The target was an SMP domain-containing protein from Sordariomycetidae.

Target sequence: MSTTEQQQLPSREELQQRAVEGHPITTDEVSKIAKTEAELTDGRGPIAGGVAATAQSLKAKQEHFIEVASEVSHKPVNEVTREDAAAVESAEARLLGHRPPKGSTAATIQSIADKNERLMSETKEES

Starting nanobody binder, numbered sequentially along the chain: QVQLQQSGGGLVQAGGSLRLSCAASGRILFLYDMGWFRQAPGKEREFVGGIRGGFNSPTYADSVRGRFTISRDDAKATVYLQMNSLKPEDTAVYYCATGRLSRDIEKEEEYDIWGQGTQVTVSS

Predicted starting complex, target first:
Amino acid sequence: MSTTEQQQLPSREELQQRAVEGHPITTDEVSKIAKTEAELTDGRGPIAGGVAATAQSLKAKQEHFIEVASEVSHKPVNEVTREDAAAVESAEARLLGHRPPKGSTAATIQSIADKNERLMSETKEES
Amino acid sequence: QVQLQQSGGGLVQAGGSLRLSCAASGRILFLYDMGWFRQAPGKEREFVGGIRGGFNSPTYADSVRGRFTISRDDAKATVYLQMNSLKPEDTAVYYCATGRLSRDIEKEEEYDIWGQGTQVTVSS
């Protein structure tokens, strides 16, 4: 009969929620999870598809999304492109595990890019 | 040029509430980290809470969790700090700050633009 409830691992759902909410998953935290998981598996170390592997994957996805979004944030607003929006959408979808919804970072950047595109191509006020 | 203009603050009795405002000009707040820091006399400046750019869920220091609430109004380019159940220990100059997206919003070196500071004094 197991009594290992004192050793606590976050659930994969908790980790997913933290990552999509923007709370960092740190290298130290991943290491602590891996150590705890190894202790629960009698020292065999991290397992494929386990909590440590999930944490590491989510950390990488969150960091990639932040990197892509940060590149857009360095641009003047009027220079944001549809290509920028597509890159952010891809990174955000990977982090979320589904298509970014209305109100997401990707949707916000898409709206900015669409306005910029309309302004650059607009000649109708003279015609 | 981005500038942060703080407002609110003042003197309040313990148990009271205050709301601080931080208005940003020239920045898309949704794409930038926004943080609140405070500095009590004789102490180092410390993180109070913040919202990472591209996300909507604030992070709080343990000392204020459950009492302080951060919100962001992107249309007004303004971030708010609602402070409830104030304690004398909350007395400090409060600063808002903004910076590029980072991996650690609690670190003040990640912020490149700072507000002027707002005094909050909580009397016992």
């Amino acid at each position: 009969m197991s009594t290992t409830e004192q050793q606590q691992l976050p659930s994969r759902e908790e980790l997913q929620q933290r990552a999509v909410e923007g709370h960092p998953i740190t290298t130290d935290e991943v290491s602590k999870i891996a150590k705890t998981e190894a202790e629960l598996t009698d020292g065999r170390g991290p397992i494929a598809g386990g909590v440590a592997a999930t944490a590491q994957s989510l950390k990488a996805k969150q960091e990639h999304f932040i990197e892509v979004a940060s590149e857009v944030s360095h641009k003047p607003v009027n220079e944001v492109t549809r290509e920028d929006a597509a890159a952010v959408e891809s990174a955000e979808a990977r982090l979320l595990g589904h298509r970014p919804p209305k109100g997401s970072t990707a949707a916000t950047i898409q709206s900015i890019a669409d306005k910029n595109e309309r302004l650059m191509s607009e000649t109708k006020e003279e015609s | 040029q981005v500038q942060l203009q703080q407002s609110g603050g003042g003197l309040v009795q313990a148990g009271g509430s205050l709301r601080l405002s931080c208005a940003a000009s020239g920045r898309i707040l949704f794409l930038y980290d926004m943080g609140w820091f405070r500095q009590a006399p004789g102490k180092e400046r410390e993180f109070v809470g913040g919202i990472r750019g591209g996300f909507n869920s604030p992070t709080y220091a343990d000392s204020v969790r459950g009492r302080f609430t951060i919100s962001r109004d992107d249309a007004k380019a303004t971030v708010y700090l609602q402070m409830n159940s104030l304690k004398p220990e909350d007395t400090a100059v409060y600063y808002c700050a903004t910076g590029r997206l980072s991996r650690d919003i609690e670190k003040e070196e990640e912020y490149d633009i700072w507000g002027q500071g707002t005094q909050v004094t909580v009397s016992s």

All structures and changes in binding were computed predictions, and none was confirmed by measurement.

## Mutant 1: positions 32 and 55

With glycine in place of Tyr32 and tyrosine in place of Phe55, the binder's predicted grip loosened greatly. In the starting design, Tyr32 in CDR1 lay against target Ser73 and hydrogen-bonded to its backbone, while Phe55 in CDR2 nestled among target Val20, Glu21, Gly22 and Phe65. The mutant could not be placed reliably on the target, and the effects of the lost ring and the added hydroxyl could not be separated. Neither mutation was kept.

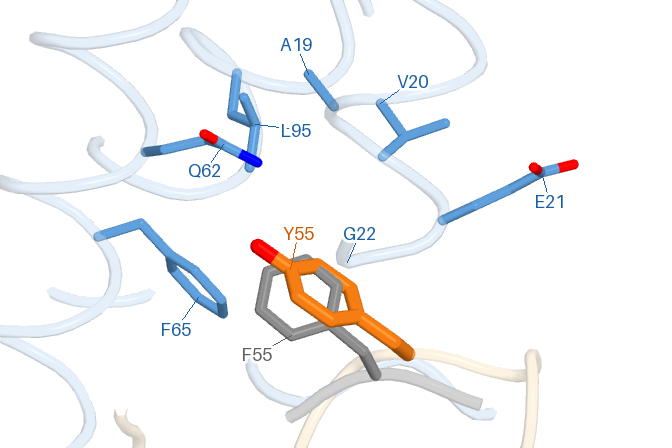
Tyrosine (orange) in place of binder Phe55 (gray), with target residues including Val20, Glu21, Gly22 and Phe65 in blue. Throughout, dashed lines are the polar contacts of just the one model drawn; the discussion ignores those that don't recur across predictions.

## Mutant 2: positions 32 and 101

With glutamine in place of Tyr32 and proline in place of Leu101, the modelled complex seemed more tightly bound than the starting one. Binder Gln32 kept the hydrogen bond to the backbone of target Ser73 without the ring's packing. In CDR3, Pro101 covered target Ala69 and Ser70 as leucine had, and binder Phe30 exchanged target Ser104 for Ile109. Proline may have stiffened the loop, but neither mutation was tested alone. Both were carried forward.

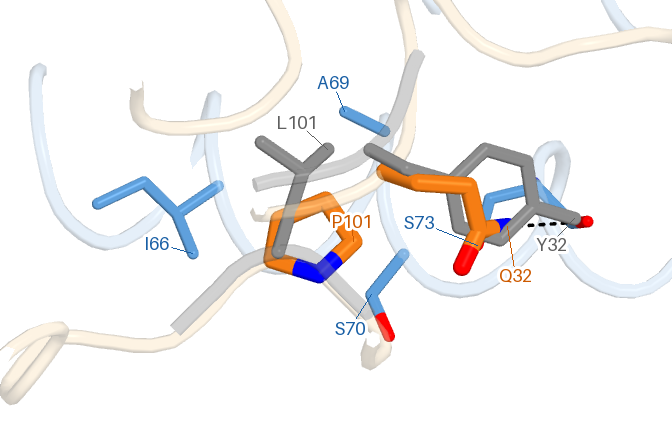
Proline in place of binder Leu101 and glutamine in place of Tyr32, with target Ile66, Ala69, Ser70 and Ser73.

## Mutant 3: positions 28 and 102

The mutant with glycine in place of Ile28 and phenylalanine in place of Ser102 was dropped, as it was predicted to bind far worse than the best design so far. Binder Ser102 had only grazed target Ile66, whereas the new ring met Pro24, Gln62 and Ile66. CDR1, however, lost much of its hold: Gly28 scarcely reached target Val77, Phe30 left target Thr105 and Thr108, and Leu31 left target Ile109. These losses probably outweighed the new CDR3 packing.

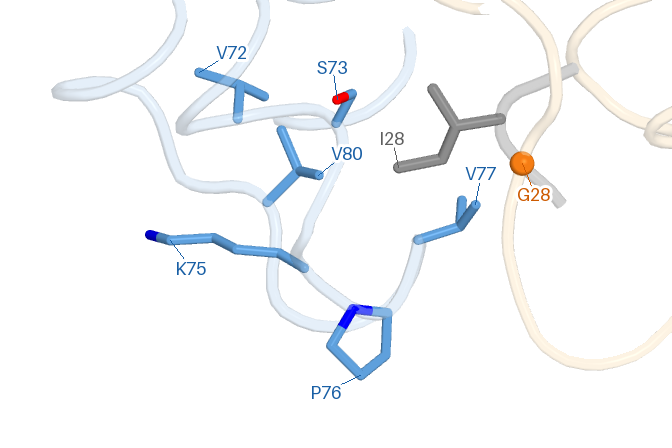
Glycine in place of binder Ile28, with target Val72, Val77 and Val80.

## Mutant 4: positions 55 and 102

The mutant with leucine in place of Phe55 and aspartate in place of Ser102 was annotated as strongly lowering predicted affinity. Binder Phe55 had rested against target Val20, Glu21, Gly22, Phe65 and Leu95, while Ser102 hardly engaged the target. No dependable bound structure emerged. Leucine may have filled the ring's space poorly, though the new charge could also have contributed. Both were discarded.

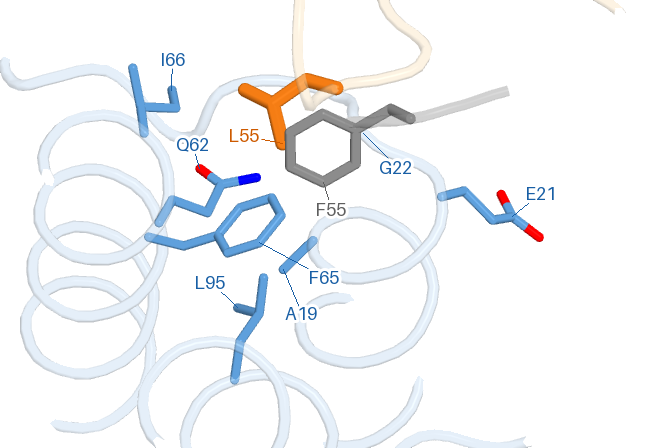
Leucine in place of binder Phe55, with target Glu21, Gly22, Phe65 and Leu95.

## Mutant 5: position 55

With lysine in place of Phe55, predicted affinity stood far below that of the best design so far. This mutation alone left the binder without a credible position on the target, and it was rejected. A flexible, charged side chain was presumably a poor substitute for a flat ring among target Val20, Phe65 and Leu95.

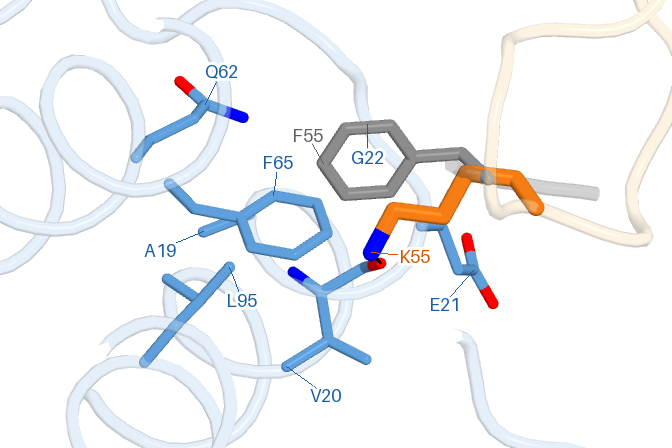
Lysine in place of binder Phe55, with target Val20, Glu21, Phe65 and Leu95.

## Mutant 6: position 101

With tyrosine in place of Pro101, the modelled interface was plausibly much less stable. Proline had sat on Ala69 and Ser70 of a target helix, but tyrosine lay against Ile66 instead. Binder Gln32 lost its hydrogen bond to target Ser73, although binder Ser57 gained one to target His23. The spot that had accommodated leucine and proline may have been too tight for an aromatic ring. Proline stayed.

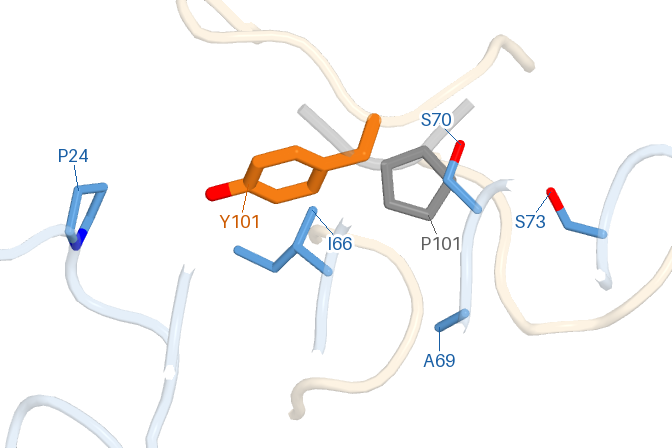
Tyrosine in place of binder Pro101, with target Ile66, Ala69 and Ser70.

## Mutant 7: positions 54 and 102

With isoleucine in place of Gly54 and glycine in place of Ser102, the predicted grip tightened. Binder Ile54 preserved the backbone hydrogen bond to target Thr105 and added packing against Phe65, Ile66, Ala69 and Thr105, a largely nonpolar patch. Binder Gly102, like serine, only brushed target Ile66. Among other shifts, binder Ser57 gained a hydrogen bond to the backbone of target Glu21, and binder Gln32 lost its bond to target Ser73. Either the added packing or a more flexible CDR3 could have helped, and both mutations were kept.

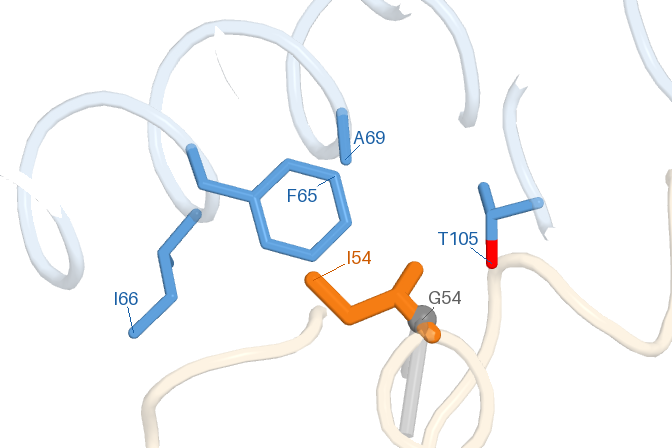
Isoleucine in place of binder Gly54, with target Phe65, Ile66, Ala69 and Thr105.

## Mutant 8: position 30

With valine in place of Phe30, the computed complex seemed more tightly bound. The binder's ring had touched Thr105, Thr108, Ile109 and Ile112 along a target helix, and valine retained all but Ile112. The contacts alone did not explain the gain, though a compact nonpolar side chain may have fitted the helix face more easily. Valine was carried forward.

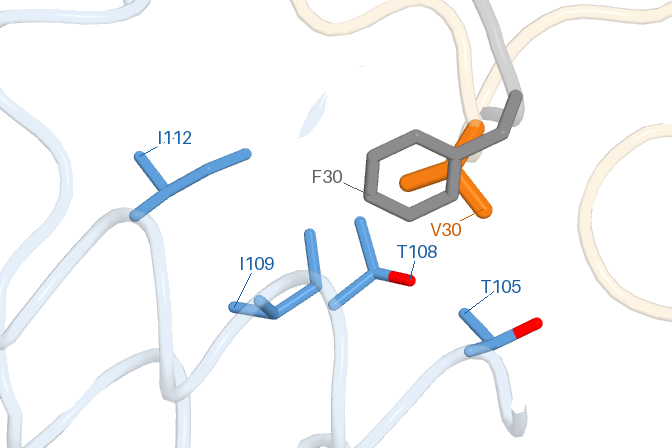
Valine in place of binder Phe30, with target Thr105, Thr108, Ile109 and Ile112.

## Mutant 9: position 55

The mutant with valine in place of Phe55 was one to drop, with far worse predicted binding. In the best design so far, the ring bridged target Glu21 and Gly22 and the helix bearing Gln62, Phe65 and Ile66. With valine, the binder's placement became uncertain. Nonpolar character was apparently insufficient without the ring's reach or shape.

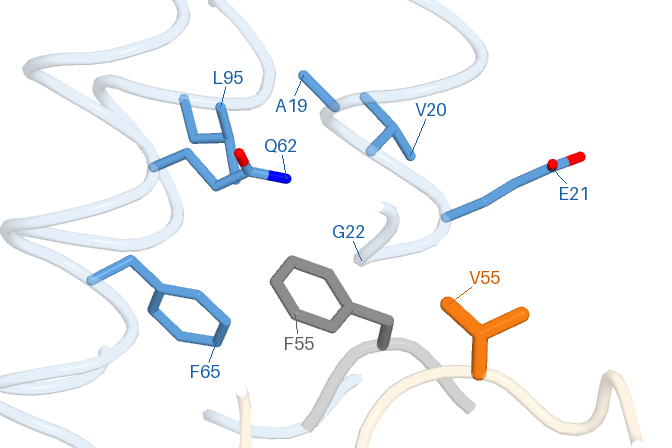
Valine in place of binder Phe55, with target Glu21, Gly22, Gln62 and Phe65.

## Mutant 10: position 26

The mutant with isoleucine in place of Gly26 was annotated as roughly preserving predicted affinity. Binder Gly26 had formed a backbone-to-backbone hydrogen bond with target Val77, which isoleucine merely skimmed. That bond therefore seemed dispensable, but the larger side chain offered no advantage, and glycine remained.

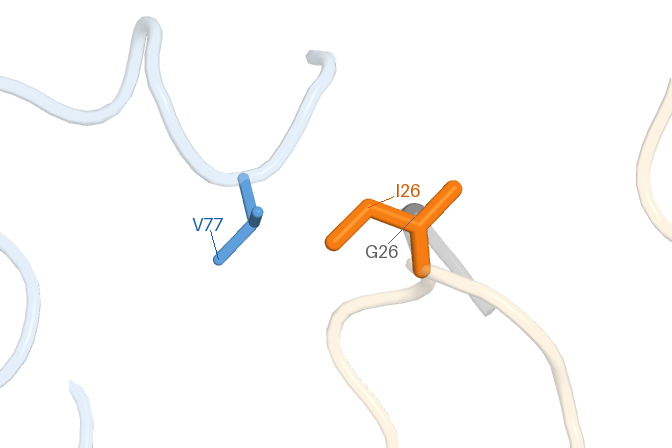
Isoleucine in place of binder Gly26, with target Val77.

## Mutant 11: position 55

With aspartate in place of Phe55, computed affinity fell far below that of the best design so far. No trustworthy complex was obtained, and the mutation was rejected. A short carboxylate probably could not replace the ring against target Phe65 and Ile66, and target Glu21 may have repelled it. Since lysine and valine had also fared badly, loss of the ring was the likelier common cause.

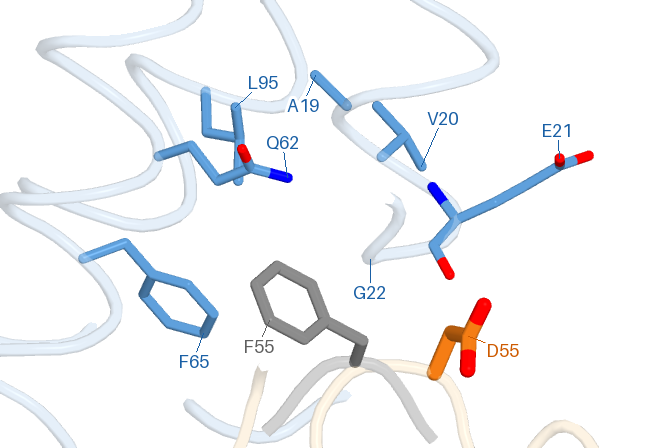
Aspartate in place of binder Phe55, with target Glu21, Gly22, Gln62 and Phe65.

## Mutant 12: positions 27 and 54

With glycine in place of both Arg27 and Ile54, the predicted interface was plausibly more stable. Binder position 27 made only glancing contact with target Val77 before and after. Binder Gly54 gave up isoleucine's packing but kept the backbone hydrogen bond to target Thr105. Binder Phe55 lost target Gln62, and binder Ser57 lost its bond to target Glu21.

These losses did not explain the improvement. Glycine at 27 may have let CDR1 relax, but its effect was not isolated. The result also cautioned against crediting isoleucine for the gain in mutant 7. Both glycines were kept.

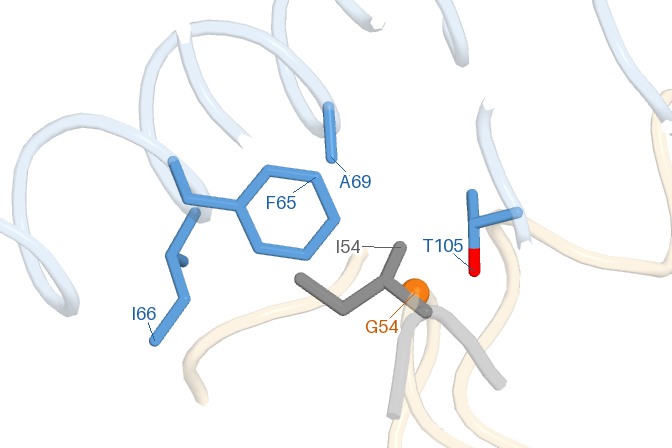
Glycine in place of binder Ile54, with target Phe65, Ile66, Ala69 and Thr105.

## Mutant 13: position 57

With asparagine in place of Ser57, the predicted grip neither tightened nor loosened appreciably. Binder Asn57 leaned on target Glu21 as serine had and added a hydrogen bond to target His23. That bond may only have replaced similar bonds to water. The mutation was not adopted.

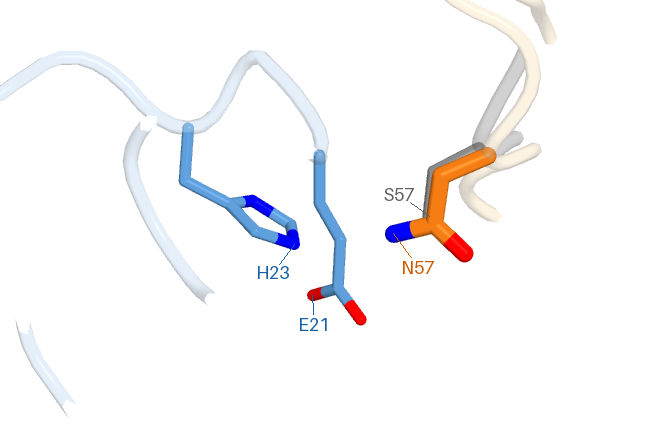
Asparagine in place of binder Ser57, with target Glu21 and His23.

## Mutant 14: position 57

With threonine in place of Ser57, the modelled complex seemed about as tightly bound as before. Both side chains rested on target Glu21, and threonine's extra methyl group found no new partner. The position appeared tolerant of small polar residues, and serine was retained.

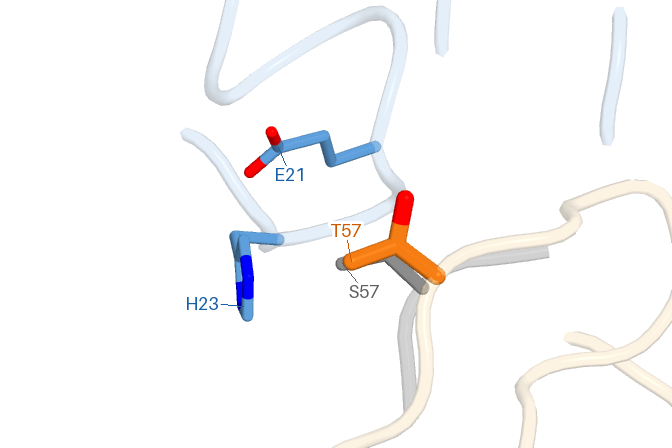
Threonine in place of binder Ser57, with target Glu21 and His23.

## Mutant 15: positions 28 and 55

The mutant with glutamate in place of Ile28 and leucine in place of Phe55 was dropped for far worse predicted binding. Binder Ile28 had been tucked against target Val72, Val77 and Val80, and binder Phe55 against target Val20, Glu21, Gly22, Phe65, Ile66 and Leu95. The mutant found no convincing binding arrangement. A charge among the valines and the loss of the ring were both plausible causes.

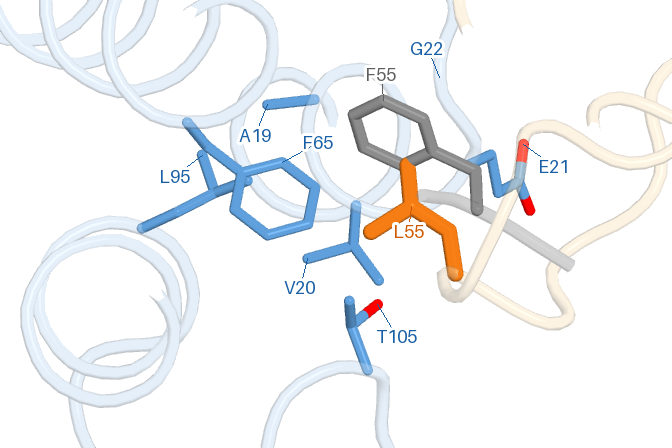
Leucine in place of binder Phe55, with target Val20, Glu21, Phe65 and Leu95.

## The best design and what the target favored

The best design was mutant 12: QVQLQQSGGGLVQAGGSLRLSCAASGGILVLQDMGWFRQAPGKEREFVGGIRGGFNSPTYADSVRGRFTISRDDAKATVYLQMNSLKPEDTAVYYCATGRPGRDIEKEEEYDIWGQGTQVTVSS

It carried glycine in place of Arg27, valine in place of Phe30, glutamine in place of Tyr32, proline in place of Leu101 and glycine in place of Ser102. Its interface was modelled with confidence, and it was predicted to bind far better than the starting design.

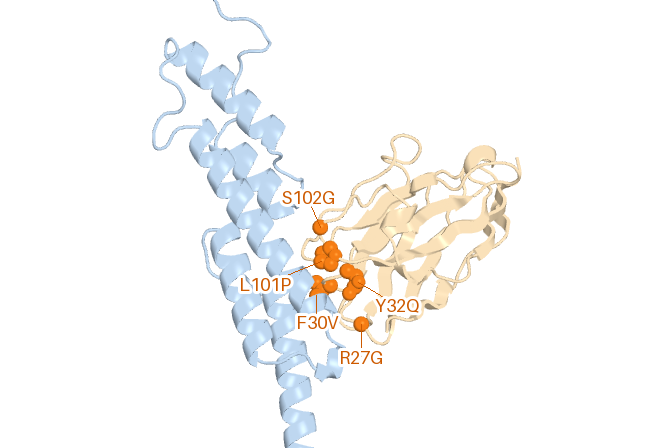
The final complex, with the target pale blue, the binder pale orange and side chains that differ from the start as orange spheres.

Above all, the predictions favored phenylalanine at binder position 55, set between target Val20 to Gly22 and the nonpolar Phe65, Ile66 and Leu95. In CDR1, the favored design used aliphatic side chains: Ile28 on target Val72, Val77 and Val80, a compact Val30 on target Thr105, Thr108 and Ile109, and Leu31 on target Ala69, Val72, Ser73 and Ile109. In CDR3, Pro101 covered target Ala69 and Ser70.

Hydrogen bonds ran from the backbone of binder Gly54 to target Thr105 and from binder Arg100 to target His74. Binder Arg52 and framework Asp74 touched target Gly22 and Thr108, respectively, but like Leu31 and Arg100 they were never varied. Small polar residues served about equally at binder position 57.

The predictions argued against replacing binder Phe55 or putting a large ring at 101 and, from paired mutations only, against glycine or glutamate at 28 and phenylalanine or aspartate at 102. Overall, they favored preserving the fit of the nonpolar anchors over simply adding contacts.